Minibinder variants against germin-like protein 1

The target was germin-like protein 1 from Brassica napus.

Target sequence: SVQDFCVANLKRAETPAGYPCIRPIHVKASDFVFSLGTPGNTTNIISAAVTPGFVAQFPALNGLGISTARLDLAPKGVIPMHTHPGASEVLFVLDGSITAGFISSANSVYVQTLKPGQVMVFPQGLLHFQINAGKTPAAALVTFSSASPGLQILDFALFANTLSTELVSATTFLPPATVKTLKGVLGGTG

Starting binder sequence: SKFNDDEEFQIEFALRYALAYAPEDISNEDFEKKFLELLKIAEEKGGLFTREEFKKLVKKIFDQ

Co-folded model of the target and the binder:
Amino acid sequence: SVQDFCVANLKRAETPAGYPCIRPIHVKASDFVFSLGTPGNTTNIISAAVTPGFVAQFPALNGLGISTARLDLAPKGVIPMHTHPGASEVLFVLDGSITAGFISSANSVYVQTLKPGQVMVFPQGLLHFQINAGKTPAAALVTFSSASPGLQILDFALFANTLSTELVSATTFLPPATVKTLKGVLGGTG
Amino acid sequence: SKFNDDEEFQIEFALRYALAYAPEDISNEDFEKKFLELLKIAEEKGGLFTREEFKKLVKKIFDQ
């Protein structure tokens, strides 16, 4: 028979194929609803918040190839440069003004200041960012082409792991002492 | 890693700001010590610093 959905059983381990399903008899219409209307707390050093609606928060997304999040950016708020290895991203501005952009694999720059109602696409895996361009709070809905888009921030990806200082230094051309320091401050070893 | 996604965004900003602010001749050992002190203070406060409060803390820790 055709399977229309697989609401995640979050009590089980996730695999590359997703979570096991809860039994369909236990599924309700409300399982397909997730609330993103509440602004996130932007009282922090980046003056911004990402409220995720990935499969871990929204189990009905399991196997559907999509997910969502809410961005809130106070004035001067910044979502720093990052990637989503598993997804392309669509951003729809709800309120305020947002400058967003991405860097292509050819190192070309695509940056736009967006107003409410405008949409921007960030291709899968590319470095991108969002910054509040105005003097009032900004908000956006974002959607992803994966239930679990993933996150890589360059400094964490390079230094917050067990890849040896020697190998990191050899492949980035950073001095070994610099690599050791960055690993120390970001919780890496090696 | 031991940090969730929100923490990683904030620590990324903190690291880049501290790197830009710190004296050019700071030793790697001293930078690491001072930056870990910043992270400890942020953790004790529950990570609710405003950017302005954070910048003042960086100045306090890295100056002299």

All structures and changes in binding described here came from a computational model, and none was measured.

The first mutant changed binder asparagine 28 to phenylalanine and phenylalanine 49 to asparagine. Predicted affinity was essentially unchanged, so the starting design remained the current lead. Phe28 added the target's Thr178 to existing contacts with Ala177 and Thr181. Binder Asn49 kept a backbone hydrogen bond to the target's Asn44 but lost the one to Ile45.

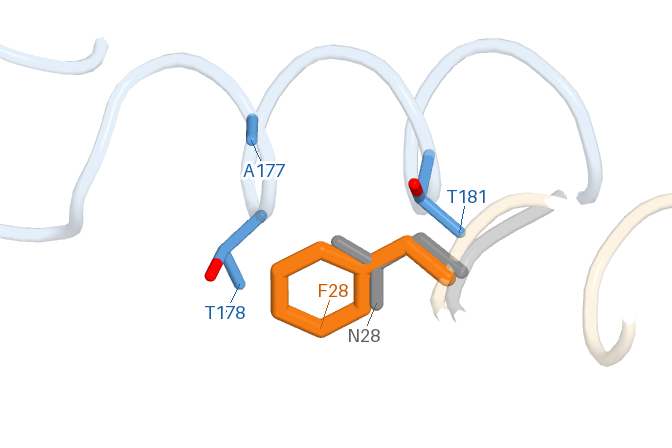
Asparagine 28 to phenylalanine, with the old side chain gray, the new one orange, and target residues Ala177, Thr178 and Thr181 blue. Dashes in these pictures mark polar contacts in a single prediction; the text counts only contacts that most of the models share.

Leucine 48 to tyrosine with arginine 51 to asparagine made no appreciable difference to the calculation, and neither was kept. Binder position 48 only grazed the target with either side chain. Arg51, in the binder's third helix, had hydrogen-bonded to the target backbone at Ile45, Ile46 and Lys76, whereas the shorter asparagine bonded to Asn44 and Ile45.

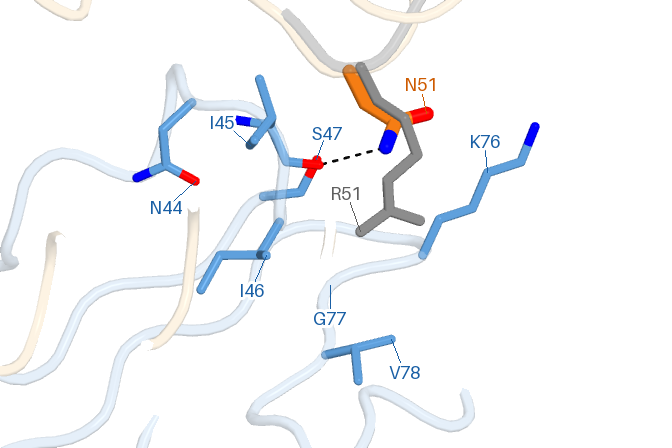
Arginine 51 to asparagine, with target residues Asn44, Ile45, Ile46 and Lys76.

Arginine 51 to isoleucine, made alone, left predicted affinity level and the lead in place. Isoleucine gave up the arginine's hydrogen bonds and scarcely reached the target, which suggested that those bonds contributed little overall.

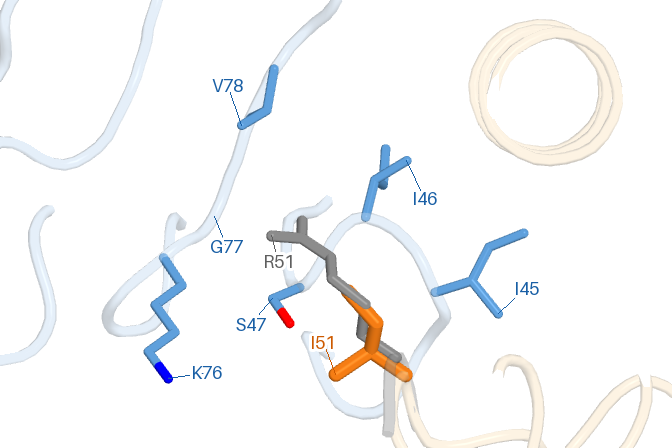
Arginine 51 to isoleucine, with target residues Ile45, Ile46, Ser47 and Lys76.

The next mutant combined aspartate 6 to asparagine, glutamate 12 to threonine and phenylalanine 49 to methionine. Predicted affinity increased greatly, and this became the current lead. In the binder's first helix, Glu12 had held a negative charge close to the target's Asp155. Threonine removed that likely repulsion while staying against the target's Ile153. Binder Asn6, whose amide can donate a hydrogen bond as aspartate cannot, bonded to the backbone of the target's Val50. Binder Met49 retained a backbone bond to target Ile45 but not to Asn44. The changes at 6 and 12 both offered plausible explanations, although neither was tested alone.

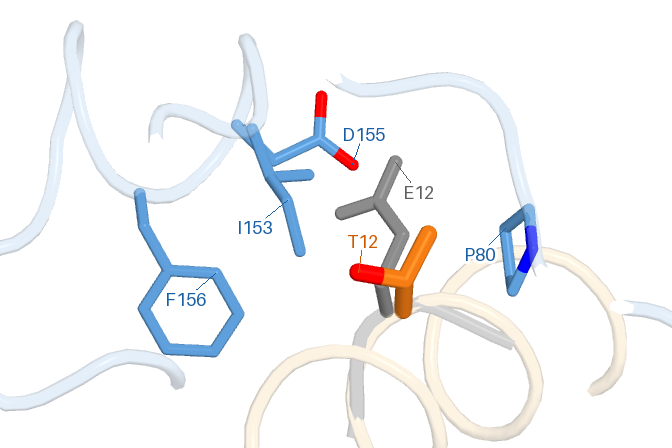
Glutamate 12 to threonine, with target residues Pro80, Ile153, Asp155 and Phe156.

Glutamine 10 to methionine with threonine 12 to isoleucine was disfavored by the calculation and dropped. Met10 lay along the same target residues as the glutamine, Asn44 to Ile46. Ile12 left the target's Ile153 for Pro80 and Asp155, and binder Leu15 lost contact with target Leu182. A nonpolar group pressed against a carboxylate may have been costly, but the two substitutions were not separated.

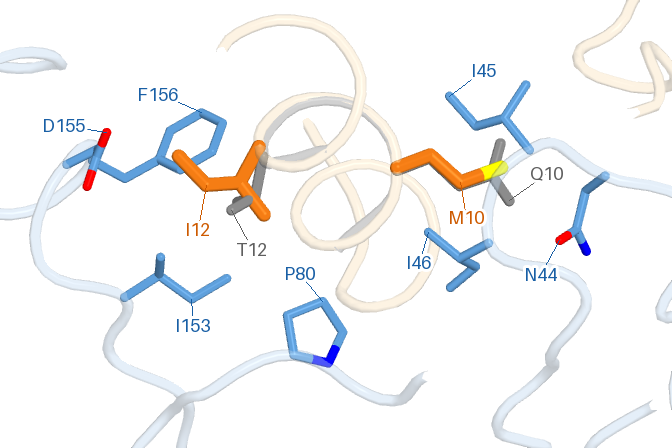
Glutamine 10 to methionine and threonine 12 to isoleucine, with target residues Asn44 to Ile46, Pro80, Ile153 and Asp155.

Phenylalanine 35 to methionine, leucine 36 to histidine and arginine 51 to glutamine together left predicted affinity about where it was, and the lead stood. In the binder's second helix, Met35 still met the target's Val185, while His36 traded that contact for a hydrogen bond to the backbone of Gly184. Gln51 bonded to the target's Asn44, Ile45, Ser47 and Lys76. These new polar contacts brought no evident net benefit.

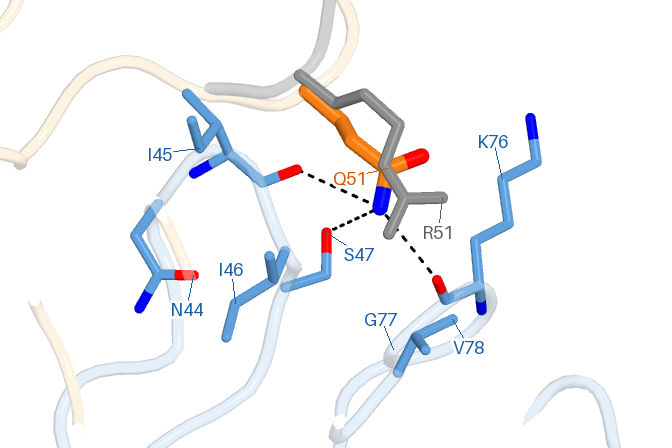
Arginine 51 to glutamine, with target residues Asn44, Ile45, Ser47 and Lys76.

The calculation was indifferent to aspartate 5 to methionine paired with glutamate 8 to glutamine, and the pair was set aside. Asp5 had rested against the target's Leu151, and methionine also reached Val50 and Phe54. Gln8 kept its contact with the target's Phe156 and added Leu151. Covering more nonpolar surface was not sufficient in this combination.

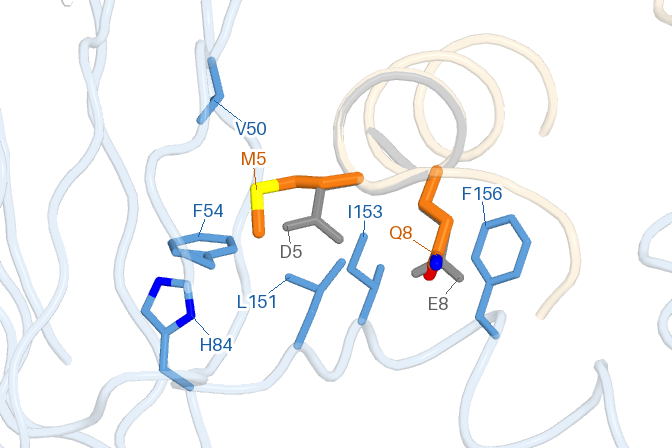
Aspartate 5 to methionine and glutamate 8 to glutamine, with target residues Val50, Phe54, Leu151 and Phe156.

With phenylalanine 3 to leucine, asparagine 6 to leucine and leucine 15 to asparagine, predicted affinity decreased sharply, and the mutant was discarded. Leu3 still touched the target's Phe156, but Leu6 lost the hydrogen bond to target Val50 and leaned on Ile46 instead. Binder Leu15 had nestled against the target's Leu182 and Leu186, a hydrophobic patch that the polar asparagine hardly engaged. Losing the bond, the nonpolar packing or both could have accounted for the decrease.

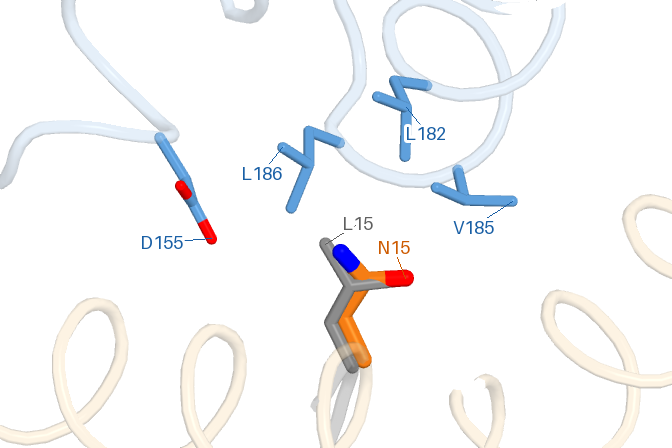
Leucine 15 to asparagine, with target residues Asp155, Leu182, Val185 and Leu186.

Threonine 12 to serine with arginine 16 to asparagine was neither favored nor disfavored, so the lead was retained. The salt bridge from binder Arg16 to the target's Asp155 gave way to hydrogen bonds from both Ser12 and Asn16. Neutral donors thus appeared to be acceptable partners for this aspartate.

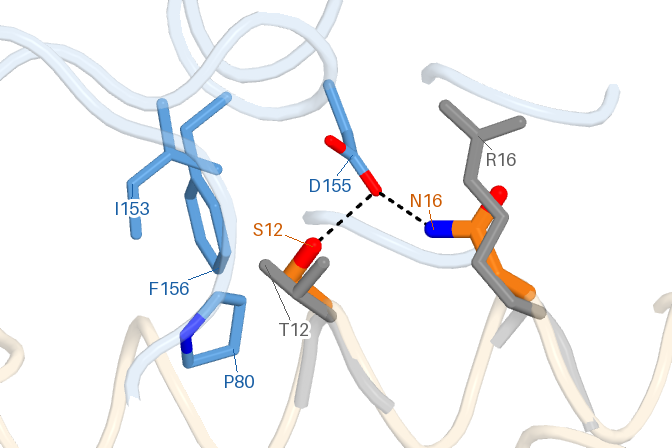
Threonine 12 to serine and arginine 16 to asparagine, with target residues Pro80, Ile153, Asp155 and Phe156.

Phenylalanine 13 to lysine with leucine 48 to serine caused a large decrease in predicted affinity, and both were dropped. Lys13 still lay against the target's Ile45 and Ile46, but brought a charge to nonpolar side chains that an aromatic ring had covered. Elsewhere, binder Phe3, Leu15 and Arg51 lost their packing against target Phe156, Leu186 and Ile45, respectively. Binder position 48 remained peripheral, making the lysine the likelier cause, though it was not isolated.

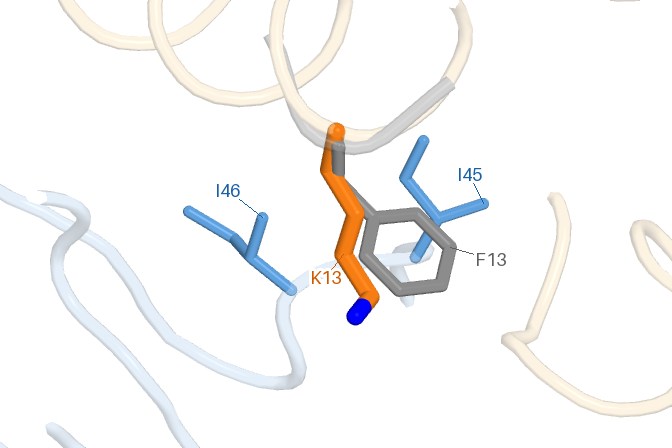
Phenylalanine 13 to lysine, with target residues Ile45 and Ile46.

Aspartate 5 to methionine, glutamate 8 to glutamine and threonine 12 to serine produced no clear shift in predicted affinity and were not carried forward. Met5 again spread across the target's Val50, Phe54 and Leu151, and Gln8 again reached that leucine. Ser12 exchanged contact with the target's Ile153 for a hydrogen bond to Asp155, consistent with either small hydroxyl side chain suiting this position.

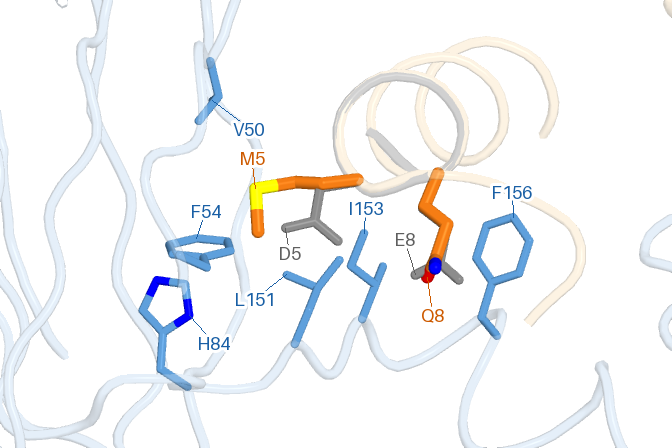
Aspartate 5 to methionine and glutamate 8 to glutamine, beside target residues Val50, Phe54, Leu151 and Phe156.

When alanine 14 to isoleucine was combined with methionine 49 to asparagine, predicted affinity decreased, and the lead stayed as it was. Ile14 gained contact with the target's Ile45, while Asn49 moved its backbone hydrogen bond from target Ile45 to Asn44 and touched Thr43. Binder Leu36 also lost contact with target Val185. Asn49 had appeared earlier in a neutral mutant, and the contacts did not settle which substitution was responsible.

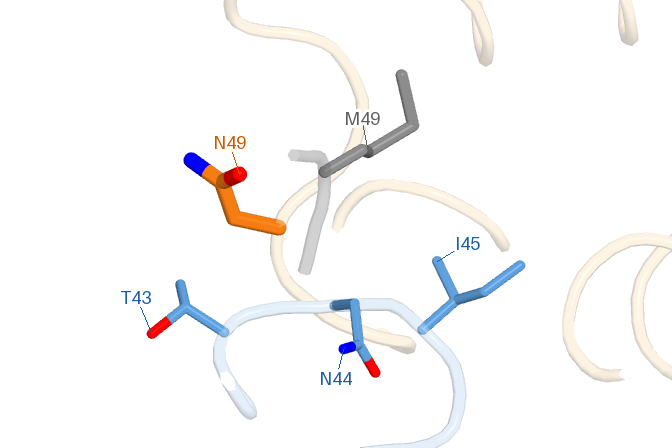
Methionine 49 to asparagine, with target residues Thr43, Asn44 and Ile45.

Glutamate 8 to glutamine on its own was neutral in the calculation and was not adopted. Glutamine stayed against the target's Phe156 and additionally met Leu151. Neither that contact nor the loss of charge seemed to matter much here.

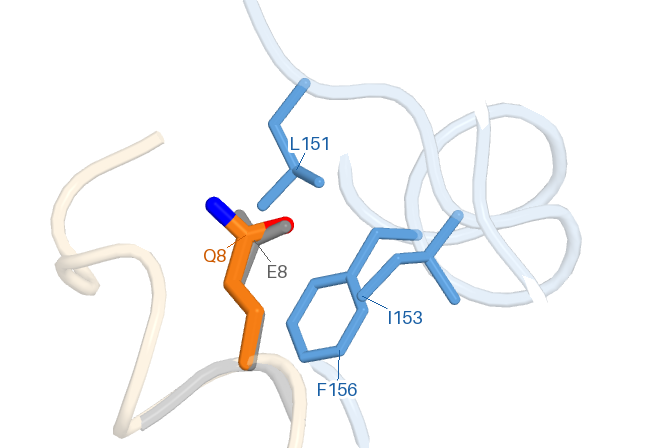
Glutamate 8 to glutamine, with target residues Leu151, Ile153 and Phe156.

Phenylalanine 3 to tyrosine with aspartate 5 to methionine increased predicted affinity, and the mutant became the current lead. Tyr3, in the binder's opening loop, preserved the aromatic contact with the target's Phe156. Met5 replaced a charged group with a flexible nonpolar one suited to the target's Val50, Phe54 and Leu151. However, methionine had made those same contacts in neutral mutants containing Gln8. The gain may therefore have depended on the tyrosine or on the pairing, in a way the contacts did not reveal.

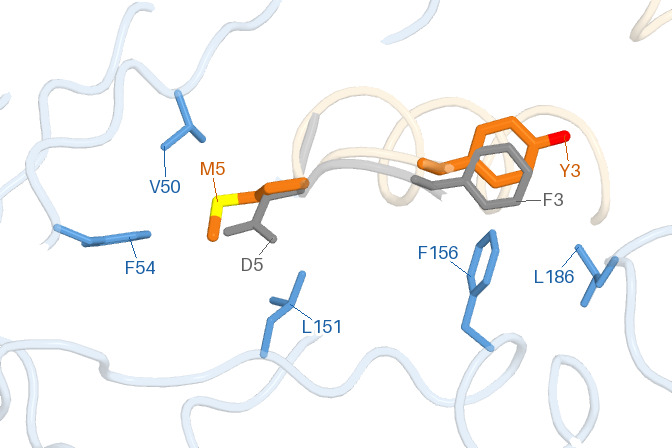
Aspartate 5 to methionine and phenylalanine 3 to tyrosine, with target residues Val50, Phe54, Leu151 and Phe156.

After asparagine 6 to glutamine, predicted affinity held steady, and the lead kept its asparagine. The longer amide hydrogen-bonded to the target backbone at Ala48 as well as Val50. Meanwhile, binder Met5, Thr12 and Leu15 lost contact with target Val50, Ile153 and Leu182, respectively, which may have offset the added bond.

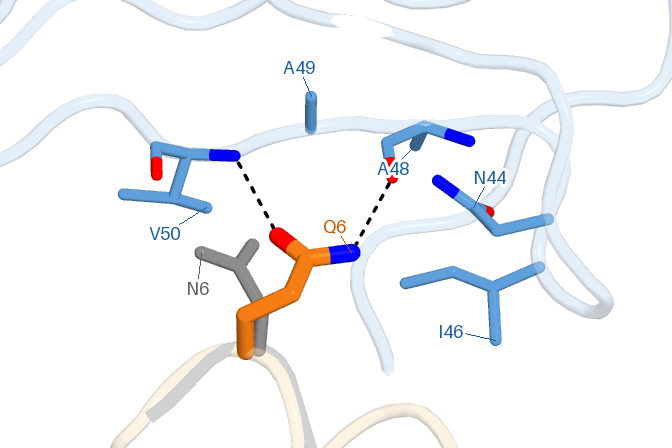
Asparagine 6 to glutamine, with target residues Ala48, Ala49 and Val50.

Alanine 42 to leucine was slightly favored by the calculation and entered the current lead. The alanine, in the binder's second helix, had made no consistent contact with the target. Leucine reached the target's Ile45, and binder Met49 settled against the same residue. Fuller burial of this isoleucine was a likely source of the small gain.

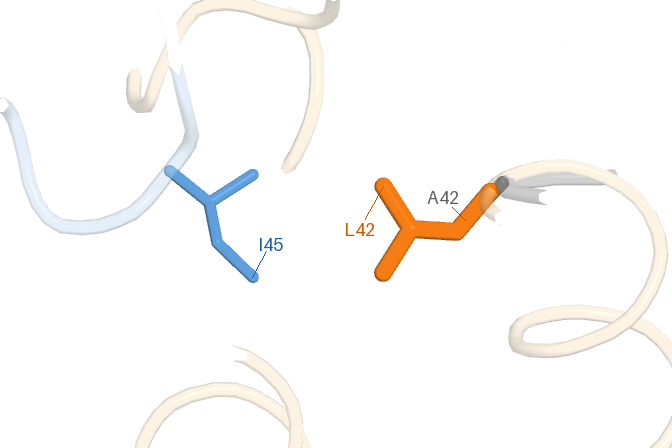
Alanine 42 to leucine, with target residue Ile45.

A mutant carrying glutamate 8 to glutamine, arginine 16 to histidine and glutamate 32 to glutamine roughly matched the lead in predicted affinity and did not replace it. His16 lay against the target's Asp155 and formed a hydrogen bond in place of the salt bridge, again suggesting that arginine was not essential. Gln32 kept the glutamate's contacts with target Gly184 and Val185, and Gln8 added target Leu151 as before.

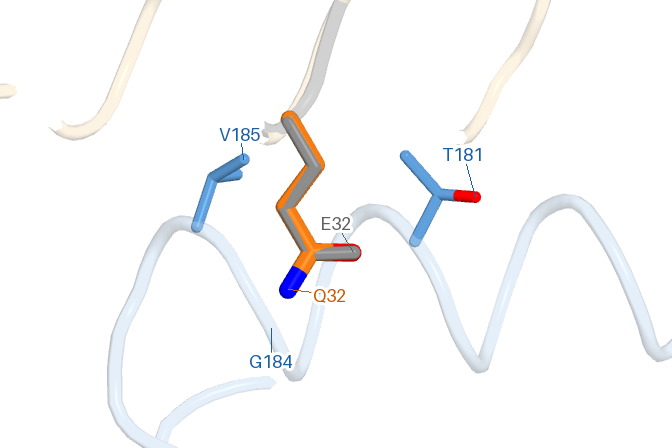
Glutamate 32 to glutamine, with target residues Thr181, Gly184 and Val185.

Asparagine 6 to glutamine with methionine 49 to isoleucine had little effect on predicted affinity, and neither was retained. Ile49 reproduced both the backbone bond and the nonpolar contact that methionine had made with the target's Ile45. Gln6 again bonded to target Ala48 and Val50, while binder Met5 lost touch with target Val50 and Phe54.

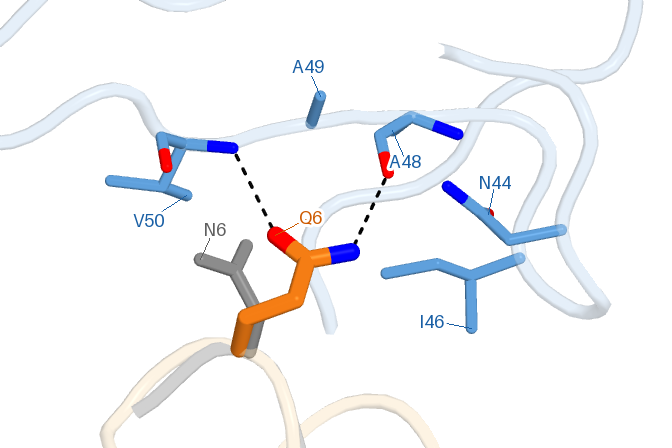
Asparagine 6 to glutamine, beside target residues Ile46, Ala48, Ala49 and Val50.

Methionine 5 to isoleucine, asparagine 6 to glutamine and glutamate 8 to glutamine left predicted affinity much the same, so the lead was unchanged. The shorter Ile5 met the target's Val50 and Leu151 but not Phe54. Gln6 and Gln8 repeated their added contacts with target Ala48 and Leu151, respectively, and binder Met49 no longer packed against target Ile45.

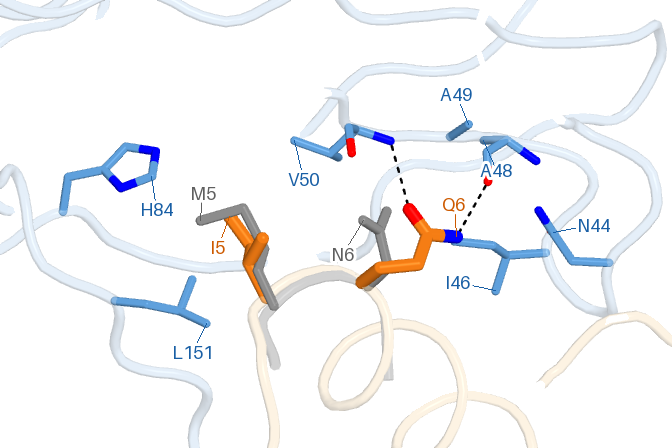
Methionine 5 to isoleucine and asparagine 6 to glutamine, with target residues Ala48, Val50 and Leu151.

The best design overall was the lead that acquired Leu42. It differed from the start by phenylalanine 3 to tyrosine, aspartate 5 to methionine, aspartate 6 to asparagine, glutamate 12 to threonine, alanine 42 to leucine and phenylalanine 49 to methionine. Its predicted affinity was far higher than that of the starting design, and its interface was modelled with confidence.

Final binder sequence: SKYNMNEEFQITFALRYALAYAPEDISNEDFEKKFLELLKILEEKGGLMTREEFKKLVKKIFDQ

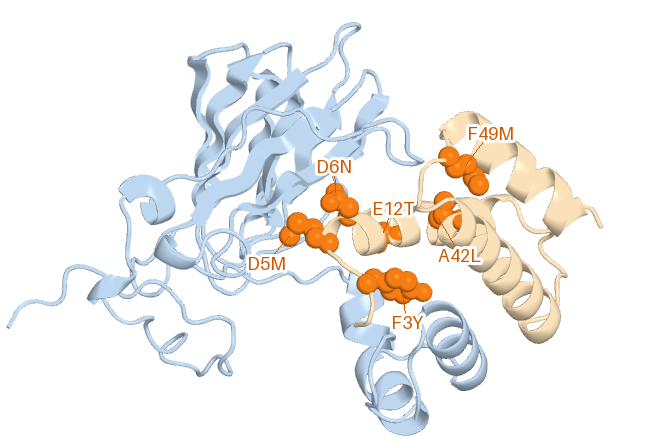
The whole final complex, with the target pale blue, the binder pale orange and the side chains that differ from the start as orange spheres.

Taken together, the predictions favored a largely nonpolar interface centered on the binder's first helix. Binder Phe9, which was never varied, sat among the target's Val50, Ile79, Pro80, His82, Leu151 and Ile153. The preferred designs had an aromatic ring at binder position 13 against target Ile45 and Ile46, and leucine at 15 against target Leu182 and Leu186. Tyrosine at 3 and methionine at 5 were favored as a pair, covering the target's Phe156 and the patch around Leu151. Leucine at 42 helped slightly, joining binder Met49 and Phe54 around the target's Ile45, while binder Phe31, Phe35 and Leu36 covered target Val185.

At the polar sites, the predictions favored designs with an amide at binder position 6 to bond to the backbone of target Val50. Near the target's Asp155, they favored a small hydroxyl side chain at 12 and accepted charged or neutral hydrogen-bond donors at 16. Binder positions 8 and 51 tolerated every substitution tried, and extra contacts often brought no predicted gain. The features to avoid, inferred from mutants with several substitutions, were an acidic or bulky nonpolar residue at 12, a side chain unable to donate a hydrogen bond at 6, and charged or polar replacements for the hydrophobic residues at 13 and 15.